# Editing an antibody against a Cro/CI family transcriptional regulator

The target is a bacterial transcriptional regulator of the Cro/CI family: MSRAKRAEAKADPADVAIGARIRLFRKARGLSQQALAEVCGVTFQQIQKYERGANRVSGSMMGRIAKAVDRKIAELHGEIAGDPDDQSSLAKLLELAKSQDVQDTLLIMGELSPRDQKVVLAVARTLRDAS

The starting antibody Fv, numbered sequentially along each chain, is: VH: EVQLVQSGAEVKKPGASVKVSCKASGYTFTSYAMYWVRQAPGQGLEWIGEILPKVGYTNFNEKFKSRATLTVDTSTSTAYLELSSLRSEDTAVYYCARPIVESYWGQGTLVTVSS VL: DIQMTQSPSSLSASVGDRVTITCKASQNINDDLAWFQQKPGKAPKGLIYSATTLASGVPSRFSGSGSGTDFTLTISSLQPEDFATYYCQQHYLSPLTFGQGTKVEIK

Predicted complex (target, then binder):
Amino acid sequence: MSRAKRAEAKADPADVAIGARIRLFRKARGLSQQALAEVCGVTFQQIQKYERGANRVSGSMMGRIAKAVDRKIAELHGEIAGDPDDQSSLAKLLELAKSQDVQDTLLIMGELSPRDQKVVLAVARTLRDAS
Amino acid sequence: EVQLVQSGAEVKKPGASVKVSCKASGYTFTSYAMYWVRQAPGQGLEWIGEILPKVGYTNFNEKFKSRATLTVDTSTSTAYLELSSLRSEDTAVYYCARPIVESYWGQGTLVTVSS
Amino acid sequence: DIQMTQSPSSLSASVGDRVTITCKASQNINDDLAWFQQKPGKAPKGLIYSATTLASGVPSRFSGSGSGTDFTLTISSLQPEDFATYYCQQHYLSPLTFGQGTKVEIK
């Protein structure tokens, strides 16, 4: 049985959300998955699994990842603070993602087909324009 | 504002070494990775390697691994590329860059290797 | 090593044209693809990261699409300042690699 099939069967939404935040914070620091793996003492493949929520991140590994991406453990769990050094589109996205509903929307969007993604975007635009 | 300011152009003979500096400002230097990239005249871009200033992790394109050294001086927020055993094909503009999200690039350093 | 192949190598276009540049990776790189613009004598400028995310300050006429192995940069209405060479770059696996570039020239 492939890792992808096992991962899909066991993926916990909380683990998927943590994985998505790891990926965002890693990219924000300019780290490759290989670089994060080396700093954290795991394989490249293990980082890939963490980032898509296929493997649960242990408490001790959460600490190592948070340190490597220069973030607090609470931010990996969803209590996201802004990065004062970063005025990028990612920093703006992280500020918006302080809401759990926004985080869940982003994660669900990533699981949708391209067609369904367009539908969700159209609804969001309609609601924005009606306010 | 993020700035990466590199040292000036260098002219070297084959077999020599060169050390290019890249001084960072406008962000927390130790929190971000730094890439080094080069571009030979009229050619595309070639990744040399990366360094994480916080922990000193380095990783290199195999092509350069035996001749390239990446270091940082965190007290001056400066990254360095040293390339040894220079050949004429090392003639290029060398860039430092803060990569991936909102990439920032230095102005480039022309290194010319000629007899 | 992951080879990145851009198409076309060069193109001629007029102001207002829709321009499409493709980039193909030799293996799956997920969405770990960036696009850069470079003008003569200047450092590259980041346009798009994570395949589809527009960098700060980049005009909305630029967009990126694709995942896996096939990626596209689109300029919806070419402007005079867009005549440049464009590079894709994968940041999935070391060594990080660039496409060979696509030169966009004025017709």

All the structures and binding effects here come from computation, not from measurement.

## Aspartate in place of heavy-chain Ser31, arginine in place of heavy-chain Tyr57

With both edits, predicted binding is greatly diminished. In the starting design, our template for now, Ser31 in CDR-H1 hydrogen-bonds to target Asp70, and Tyr57 in CDR-H2 rests against target Ala35 and Glu38. The mutant cannot be placed reliably on the target. An aspartate beside Asp70 could be repelled, but either edit may be responsible.

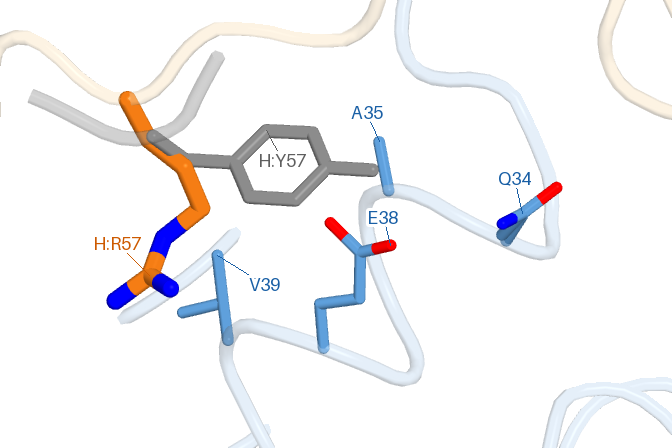
Arginine in place of heavy-chain Tyr57, with the old side chain gray, the new one orange, and target Gln34, Ala35, Glu38 and Val39 blue. These views use one predicted model apiece and draw its polar contacts as dashes; the text follows the consensus of the predictions, so the two can differ.

## Arginine in place of heavy-chain Lys54

As long as this arginine is included, the binder is expected to outbind the template. The CDR-H2 lysine hydrogen-bonds to the backbone of target Lys67. Arginine keeps that bond and adds a salt bridge to target Asp70, probably helped by its longer reach and broad charged tip. Heavy-chain Tyr57 also picks up target Val39, and light-chain Ser94 gains a backbone hydrogen bond to target Gln34. This mutant becomes the template.

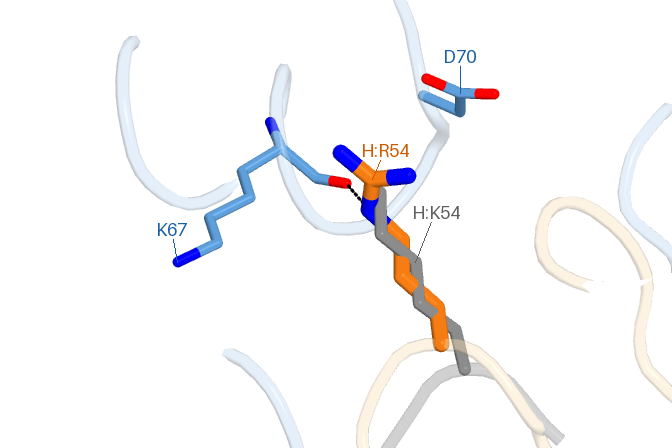
Arginine in place of heavy-chain Lys54, with target Lys67 and Asp70.

## Arginine in place of light-chain Tyr49

For this mutant, the computed affinity declines steeply. The framework tyrosine hydrogen-bonds to the backbone of target Leu90, whereas arginine only grazes target Ser89 and Leu90. Heavy-chain Val101 also loses contact with target Lys27. A long, positive side chain may be unwelcome here, though the contacts do not settle the cause.

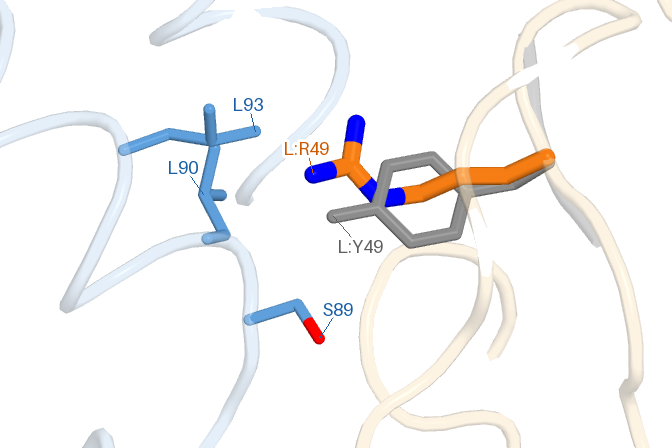
Arginine in place of light-chain Tyr49, with target Ser89, Leu90 and Leu93 and the old binder overlaid on the new pose.

## Leucine in place of light-chain Ser94

The predicted consequence of this CDR-L3 edit is weakened binding. Leucine keeps serine's backbone hydrogen bond to target Gln34 and adds packing against it, while heavy-chain Asn59 gains a hydrogen bond to target Glu38. These gains do not explain the result. Perhaps a greasy side chain suits this polar spot poorly.

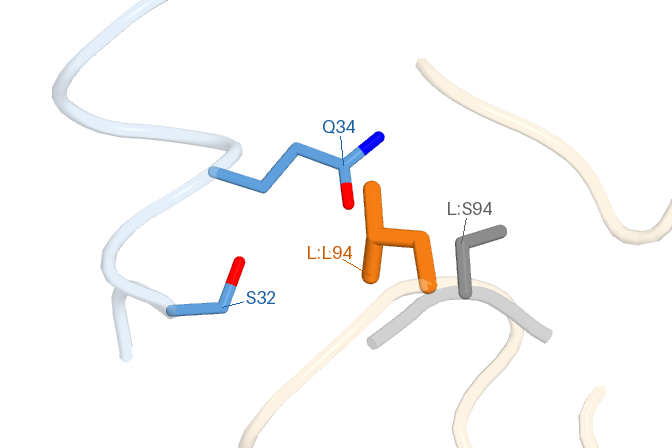
Leucine in place of light-chain Ser94, with target Ser32 and Gln34.

## Valine in place of light-chain Asp32

The computed verdict on valine is sharply reduced binding. Asp32, in CDR-L1, forms a salt bridge with target Lys27, and the mutant has no dependable bound pose. Putting a branched, nonpolar group beside a positive patch may cost more than the salt bridge alone is worth.

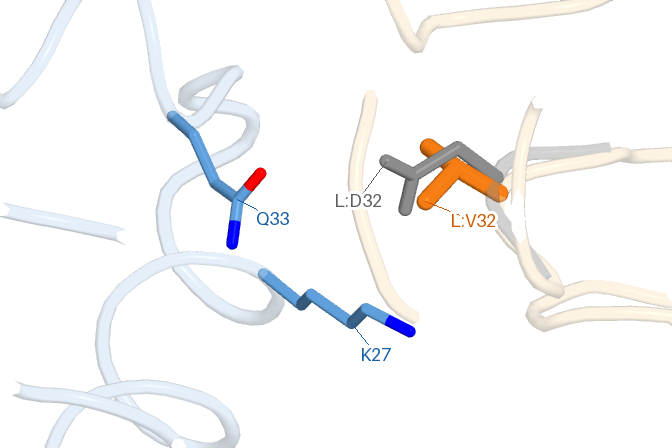
Valine in place of light-chain Asp32, overlaid on the earlier pose, with target Lys27 and Gln33.

## Isoleucine in place of heavy-chain Leu52, leucine in place of light-chain Tyr92

In this double mutant, modelled binding is diminished. Isoleucine keeps Leu52's contact with target Leu31. In CDR-L3, Tyr92 lies against target Phe44 and hydrogen-bonds to target Gln48; leucine trades these for packing on target Gln33 and a backbone bond with target Gln34. Light-chain Asp32 gains a salt bridge to target Arg26. Leaving Phe44 is a plausible cost, but the edits cannot be separated.

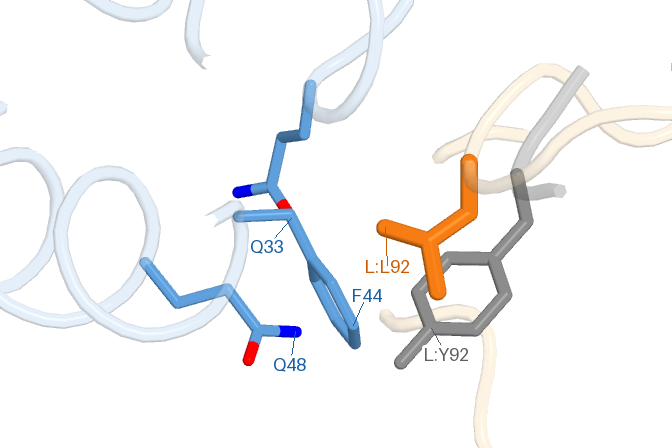
Leucine in place of light-chain Tyr92, with target Gln33, Phe44 and Gln48.

## Leucine in place of heavy-chain Tyr57, aspartate in place of light-chain Asn30

With these edits included, the binder is predicted to fall far short of the template. Tyr57 spans Ala35, Glu38 and Val39 on a target helix, while leucine reaches only Glu38. Light-chain position 30 stays peripheral, brushing target Arg23 instead of Gln48, and heavy-chain Tyr32 loses target Asp85. Poorer coverage of the helix is a likely contributor, though neither edit is isolated.

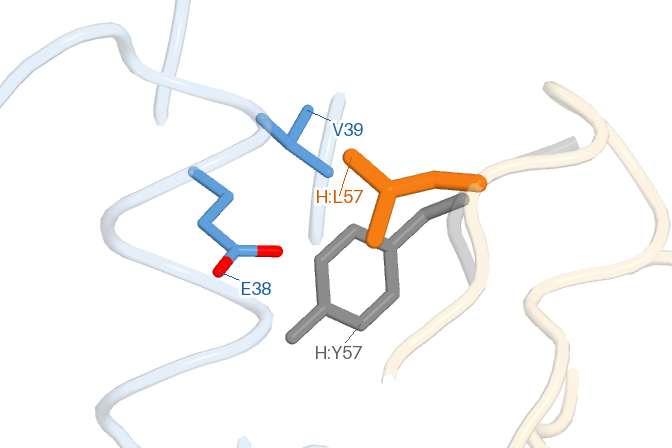
Leucine in place of heavy-chain Tyr57, with target Glu38 and Val39 and the old binder overlaid on the new pose.

## Asparagine in place of light-chain Tyr49

For the asparagine mutant, predicted affinity holds steady. Tyrosine's hydrogen bond to target Leu90 disappears, and asparagine only skims target Lys27. Also gone are the salt bridges from light-chain Asp31 and Asp32 to Lys27, and heavy-chain Arg54's bond to target Lys67. The Leu90 bond thus looks dispensable, so the earlier penalty here probably reflects arginine's own charge or shape. The template stays.

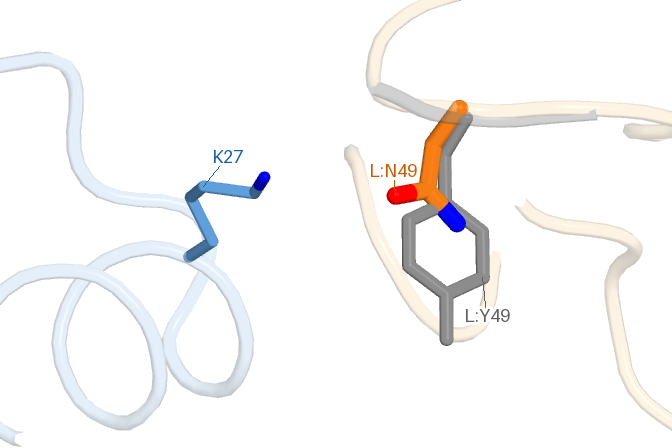
Asparagine in place of light-chain Tyr49, with target Lys27 and the old binder overlaid on the new pose.

## Threonine in place of heavy-chain Ala33, aspartate in place of heavy-chain Val101

The modelled consequence of this pair is strengthened binding. Ala33, in CDR-H1, makes a backbone hydrogen bond with target Arg29 and touches target Gly30. Threonine keeps both, and its hydroxyl adds hydrogen bonds to the backbone of those residues, where a helix gives way to a loop.

In CDR-H3, aspartate gives up valine's contacts with target Ala28 and Leu90 but stays against target Lys27. The charges are complementary, although no salt bridge appears. Heavy-chain Val55 gains target Lys67 and heavy-chain Ile100 gains target Leu31, while light-chain Asp31 and Asp32 lose their bridges to Lys27. Either edit could supply the improvement, and both enter the template.

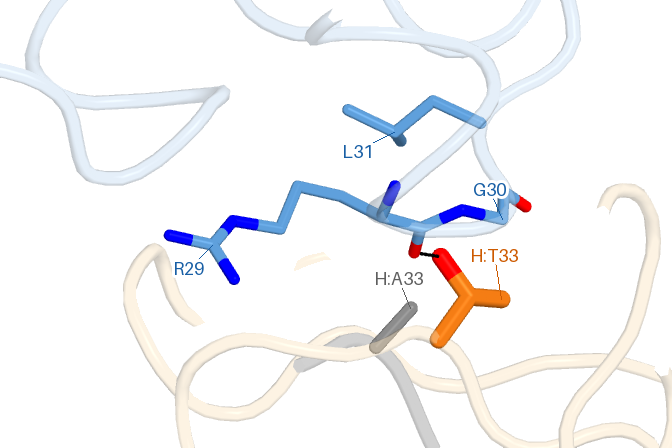
Threonine in place of heavy-chain Ala33, with target Arg29, Gly30 and Leu31.

## Tyrosine in place of heavy-chain Ser31, tyrosine in place of light-chain Thr53

The predicted verdict on these tyrosines is greatly reduced binding. Ser31 nestles against target Arg29 and Asp70, while Thr53, in CDR-L2, hardly reaches target Leu107. No trustworthy pose emerges for the mutant. A large ring may crowd the serine's site, but the light-chain edit could contribute too.

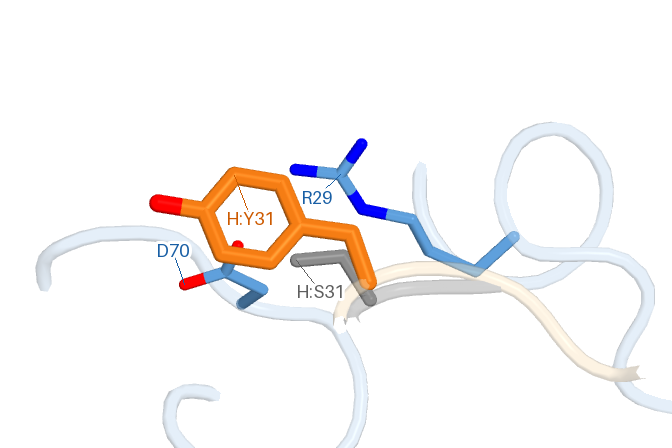
Tyrosine in place of heavy-chain Ser31, overlaid on the earlier pose, with target Arg29 and Asp70.

## Asparagine in place of heavy-chain Arg54, leucine in place of heavy-chain Asp101

This mutant's computed binding is heavily diminished. Short, neutral asparagine loses the salt bridge to target Asp70 and just brushes target Lys67. Leucine contacts target Ala28 where aspartate met Lys27. The binder shifts, pulling heavy-chain Pro99 from target Gly30 and heavy-chain Ile100 from target Leu31. Light-chain Asp32 regains Lys27, evidently without compensating. The result fits a need for matched charges, but cannot say which one matters more.

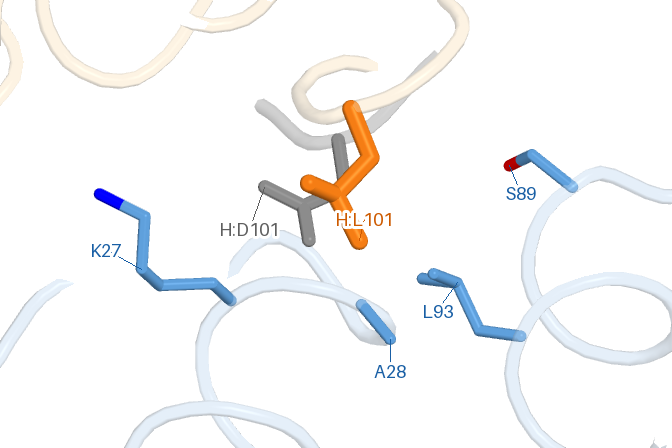
Leucine in place of heavy-chain Asp101, with target Lys27, Ala28, Ser89 and Leu93 and the old binder overlaid on the new pose.

## Glutamine in place of light-chain Asn30

With glutamine included, the binder is expected to track the template closely. Asparagine, in CDR-L1, grazes target Gln48, and the longer amide grazes target Gln33 as well. Neither makes a firm contact, which probably explains the indifference. The edit is not kept.

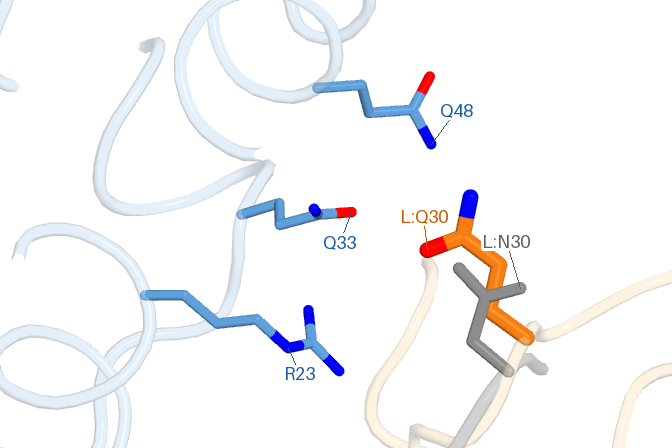
Glutamine in place of light-chain Asn30, with target Arg23, Gln33 and Gln48.

## Phenylalanine in place of light-chain Leu54, tryptophan in place of light-chain Leu93

For this mutant, modelled affinity stays about level. In CDR-L2, Leu54 has only a glancing contact with target Glu111, while phenylalanine meets target Arg128 and makes a backbone hydrogen bond to target Lys92. Tryptophan retains Leu93's contact with target Phe44 and extends to target Gln34. The extra contacts bring no net gain, and the template stands.

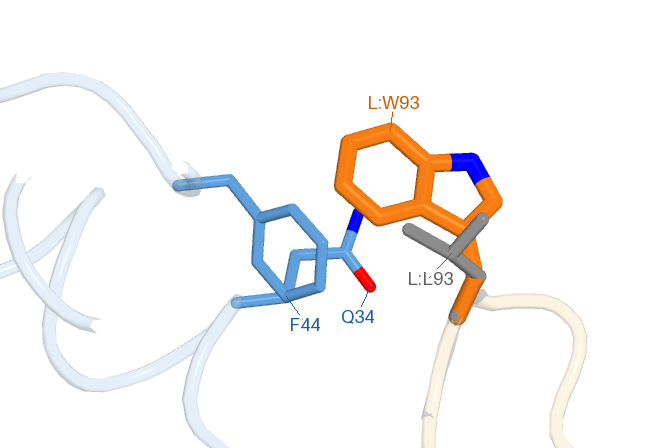
Tryptophan in place of light-chain Leu93, with target Gln34 and Phe44 and the old binder overlaid on the new pose.

## Isoleucine in place of heavy-chain Pro99, methionine in place of light-chain Tyr92

The expected consequence here is preserved binding. Isoleucine loosens proline's contact with target Gly30, and heavy-chain Ile100 leaves target Leu31, but heavy-chain Tyr35 gains a hydrogen bond to the Gly30 backbone. Methionine drops tyrosine's bond to target Gln48 yet stays against target Phe44, unlike the earlier leucine. Covering Phe44 may matter more than that bond, though both comparisons involve a second edit. Neither edit is carried forward.

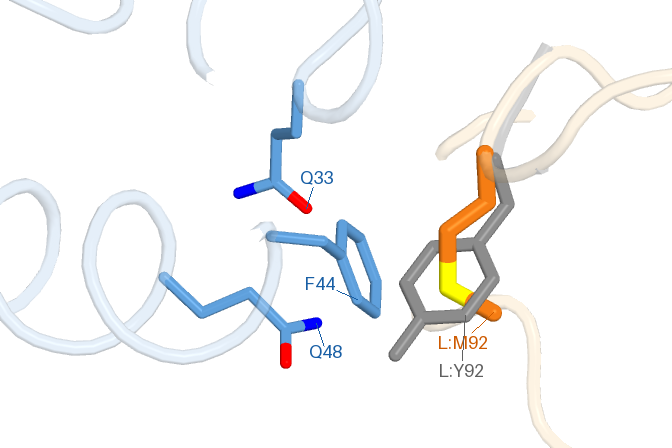
Methionine in place of light-chain Tyr92, with target Gln33, Phe44 and Gln48 and the old binder overlaid on the new pose.

## Phenylalanine in place of heavy-chain Tyr57

The computed verdict on phenylalanine is reduced binding. Both rings lie across target Ala35, Glu38 and Val39, so the contacts offer no explanation. Only the hydroxyl is missing, and it may help by keeping the ring's edge polar near Glu38.

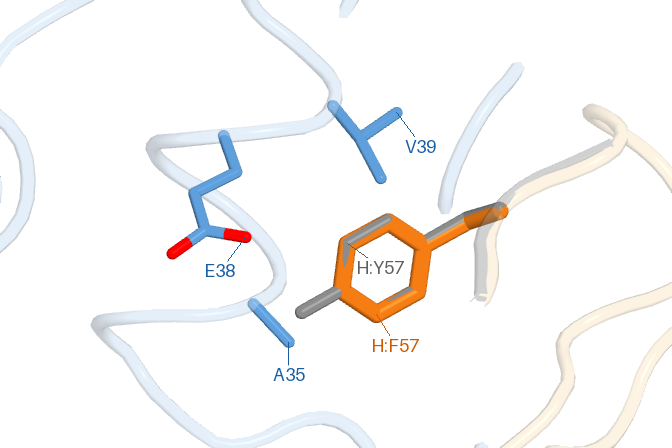
Phenylalanine in place of heavy-chain Tyr57, with target Ala35, Glu38 and Val39.

## Valine in place of heavy-chain Ile100

In the valine mutant, predicted binding is greatly diminished. Isoleucine, in CDR-H3, fits against target Lys27, Gly30 and Leu31. Valine, one carbon smaller, loses Leu31 and only skims the others. Light-chain Asp31 and Asp32 regain their salt bridges to Lys27, which suggests that those charge pairs cannot make up for loose packing here.

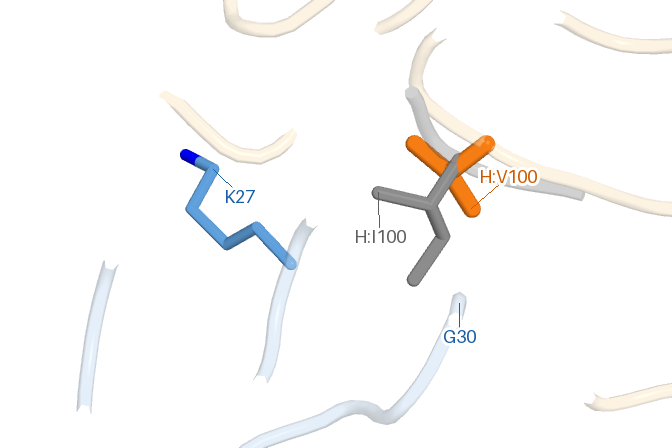
Valine in place of heavy-chain Ile100, with target Lys27 and Gly30 and the old binder overlaid on the new pose.

## Asparagine in place of heavy-chain Ser31

With asparagine included, the binder is expected to underperform the template badly. Like serine, it touches target Arg29 and hydrogen-bonds to target Asp70. Heavy-chain Val55 loses target Lys67, which hardly accounts for so large a drop. Every mutant with a bigger residue at position 31 fares poorly, so space may be tight.

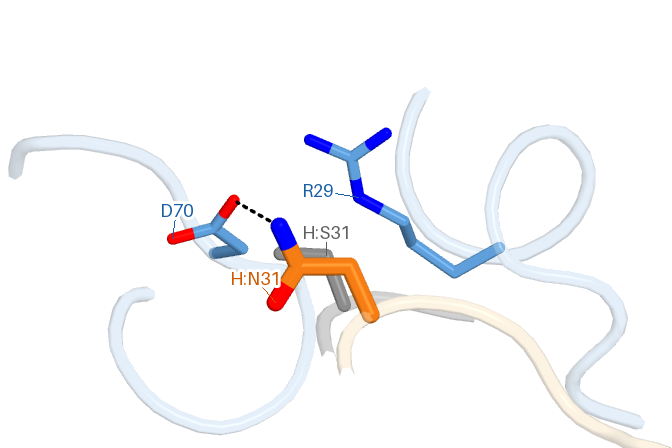
Asparagine in place of heavy-chain Ser31, with target Arg29 and Asp70.

## The resulting design

The best design carries three heavy-chain edits: threonine in place of Ala33, arginine in place of Lys54 and aspartate in place of Val101. Its interface is modelled with confidence, and it is predicted to bind far better than the starting antibody.

Its sequence is: VH: EVQLVQSGAEVKKPGASVKVSCKASGYTFTSYTMYWVRQAPGQGLEWIGEILPRVGYTNFNEKFKSRATLTVDTSTSTAYLELSSLRSEDTAVYYCARPIDESYWGQGTLVTVSS VL: DIQMTQSPSSLSASVGDRVTITCKASQNINDDLAWFQQKPGKAPKGLIYSATTLASGVPSRFSGSGSGTDFTLTISSLQPEDFATYYCQQHYLSPLTFGQGTKVEIK

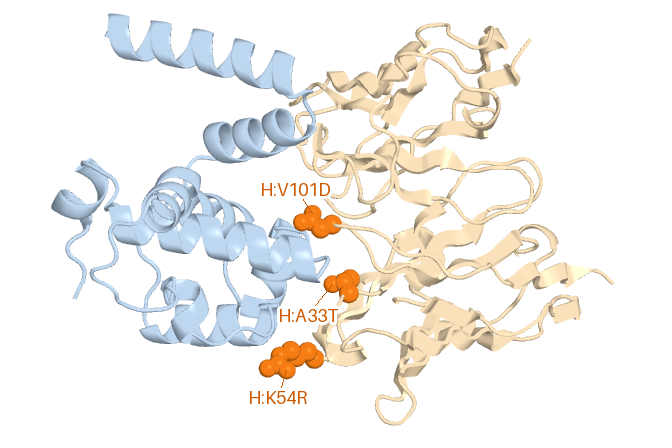
The final complex, with the target pale blue, the binder pale orange and the side chains that differ from the start as orange spheres.

## What this target wants

The predictions favor a close heavy-chain fit around the target's helix end and loop, from Lys27 to Leu31. Heavy-chain Ile100 supplies hydrophobic packing, while Thr33 bonds to the target backbone and Asp101 sits by target Lys27, these last two being supported only as a pair. Target Asp70 is best met by a small hydroxyl side chain at heavy-chain 31 and arginine at heavy-chain 54. The target helix bearing Ala35, Glu38 and Val39 prefers tyrosine at heavy-chain 57, hydroxyl included.

On the light chain, the predictions favor keeping Asp32 near the target's positive patch, even though its salt bridges come and go, and covering target Phe44 with aromatic or hydrophobic side chains at positions 92 and 93. Light-chain positions 30 and 54 appear more forgiving.

The edits predicted to be worth avoiding are enlarging heavy-chain Ser31, shrinking heavy-chain Ile100, putting arginine at light-chain 49, and making light-chain Asp32 or Ser94 hydrophobic.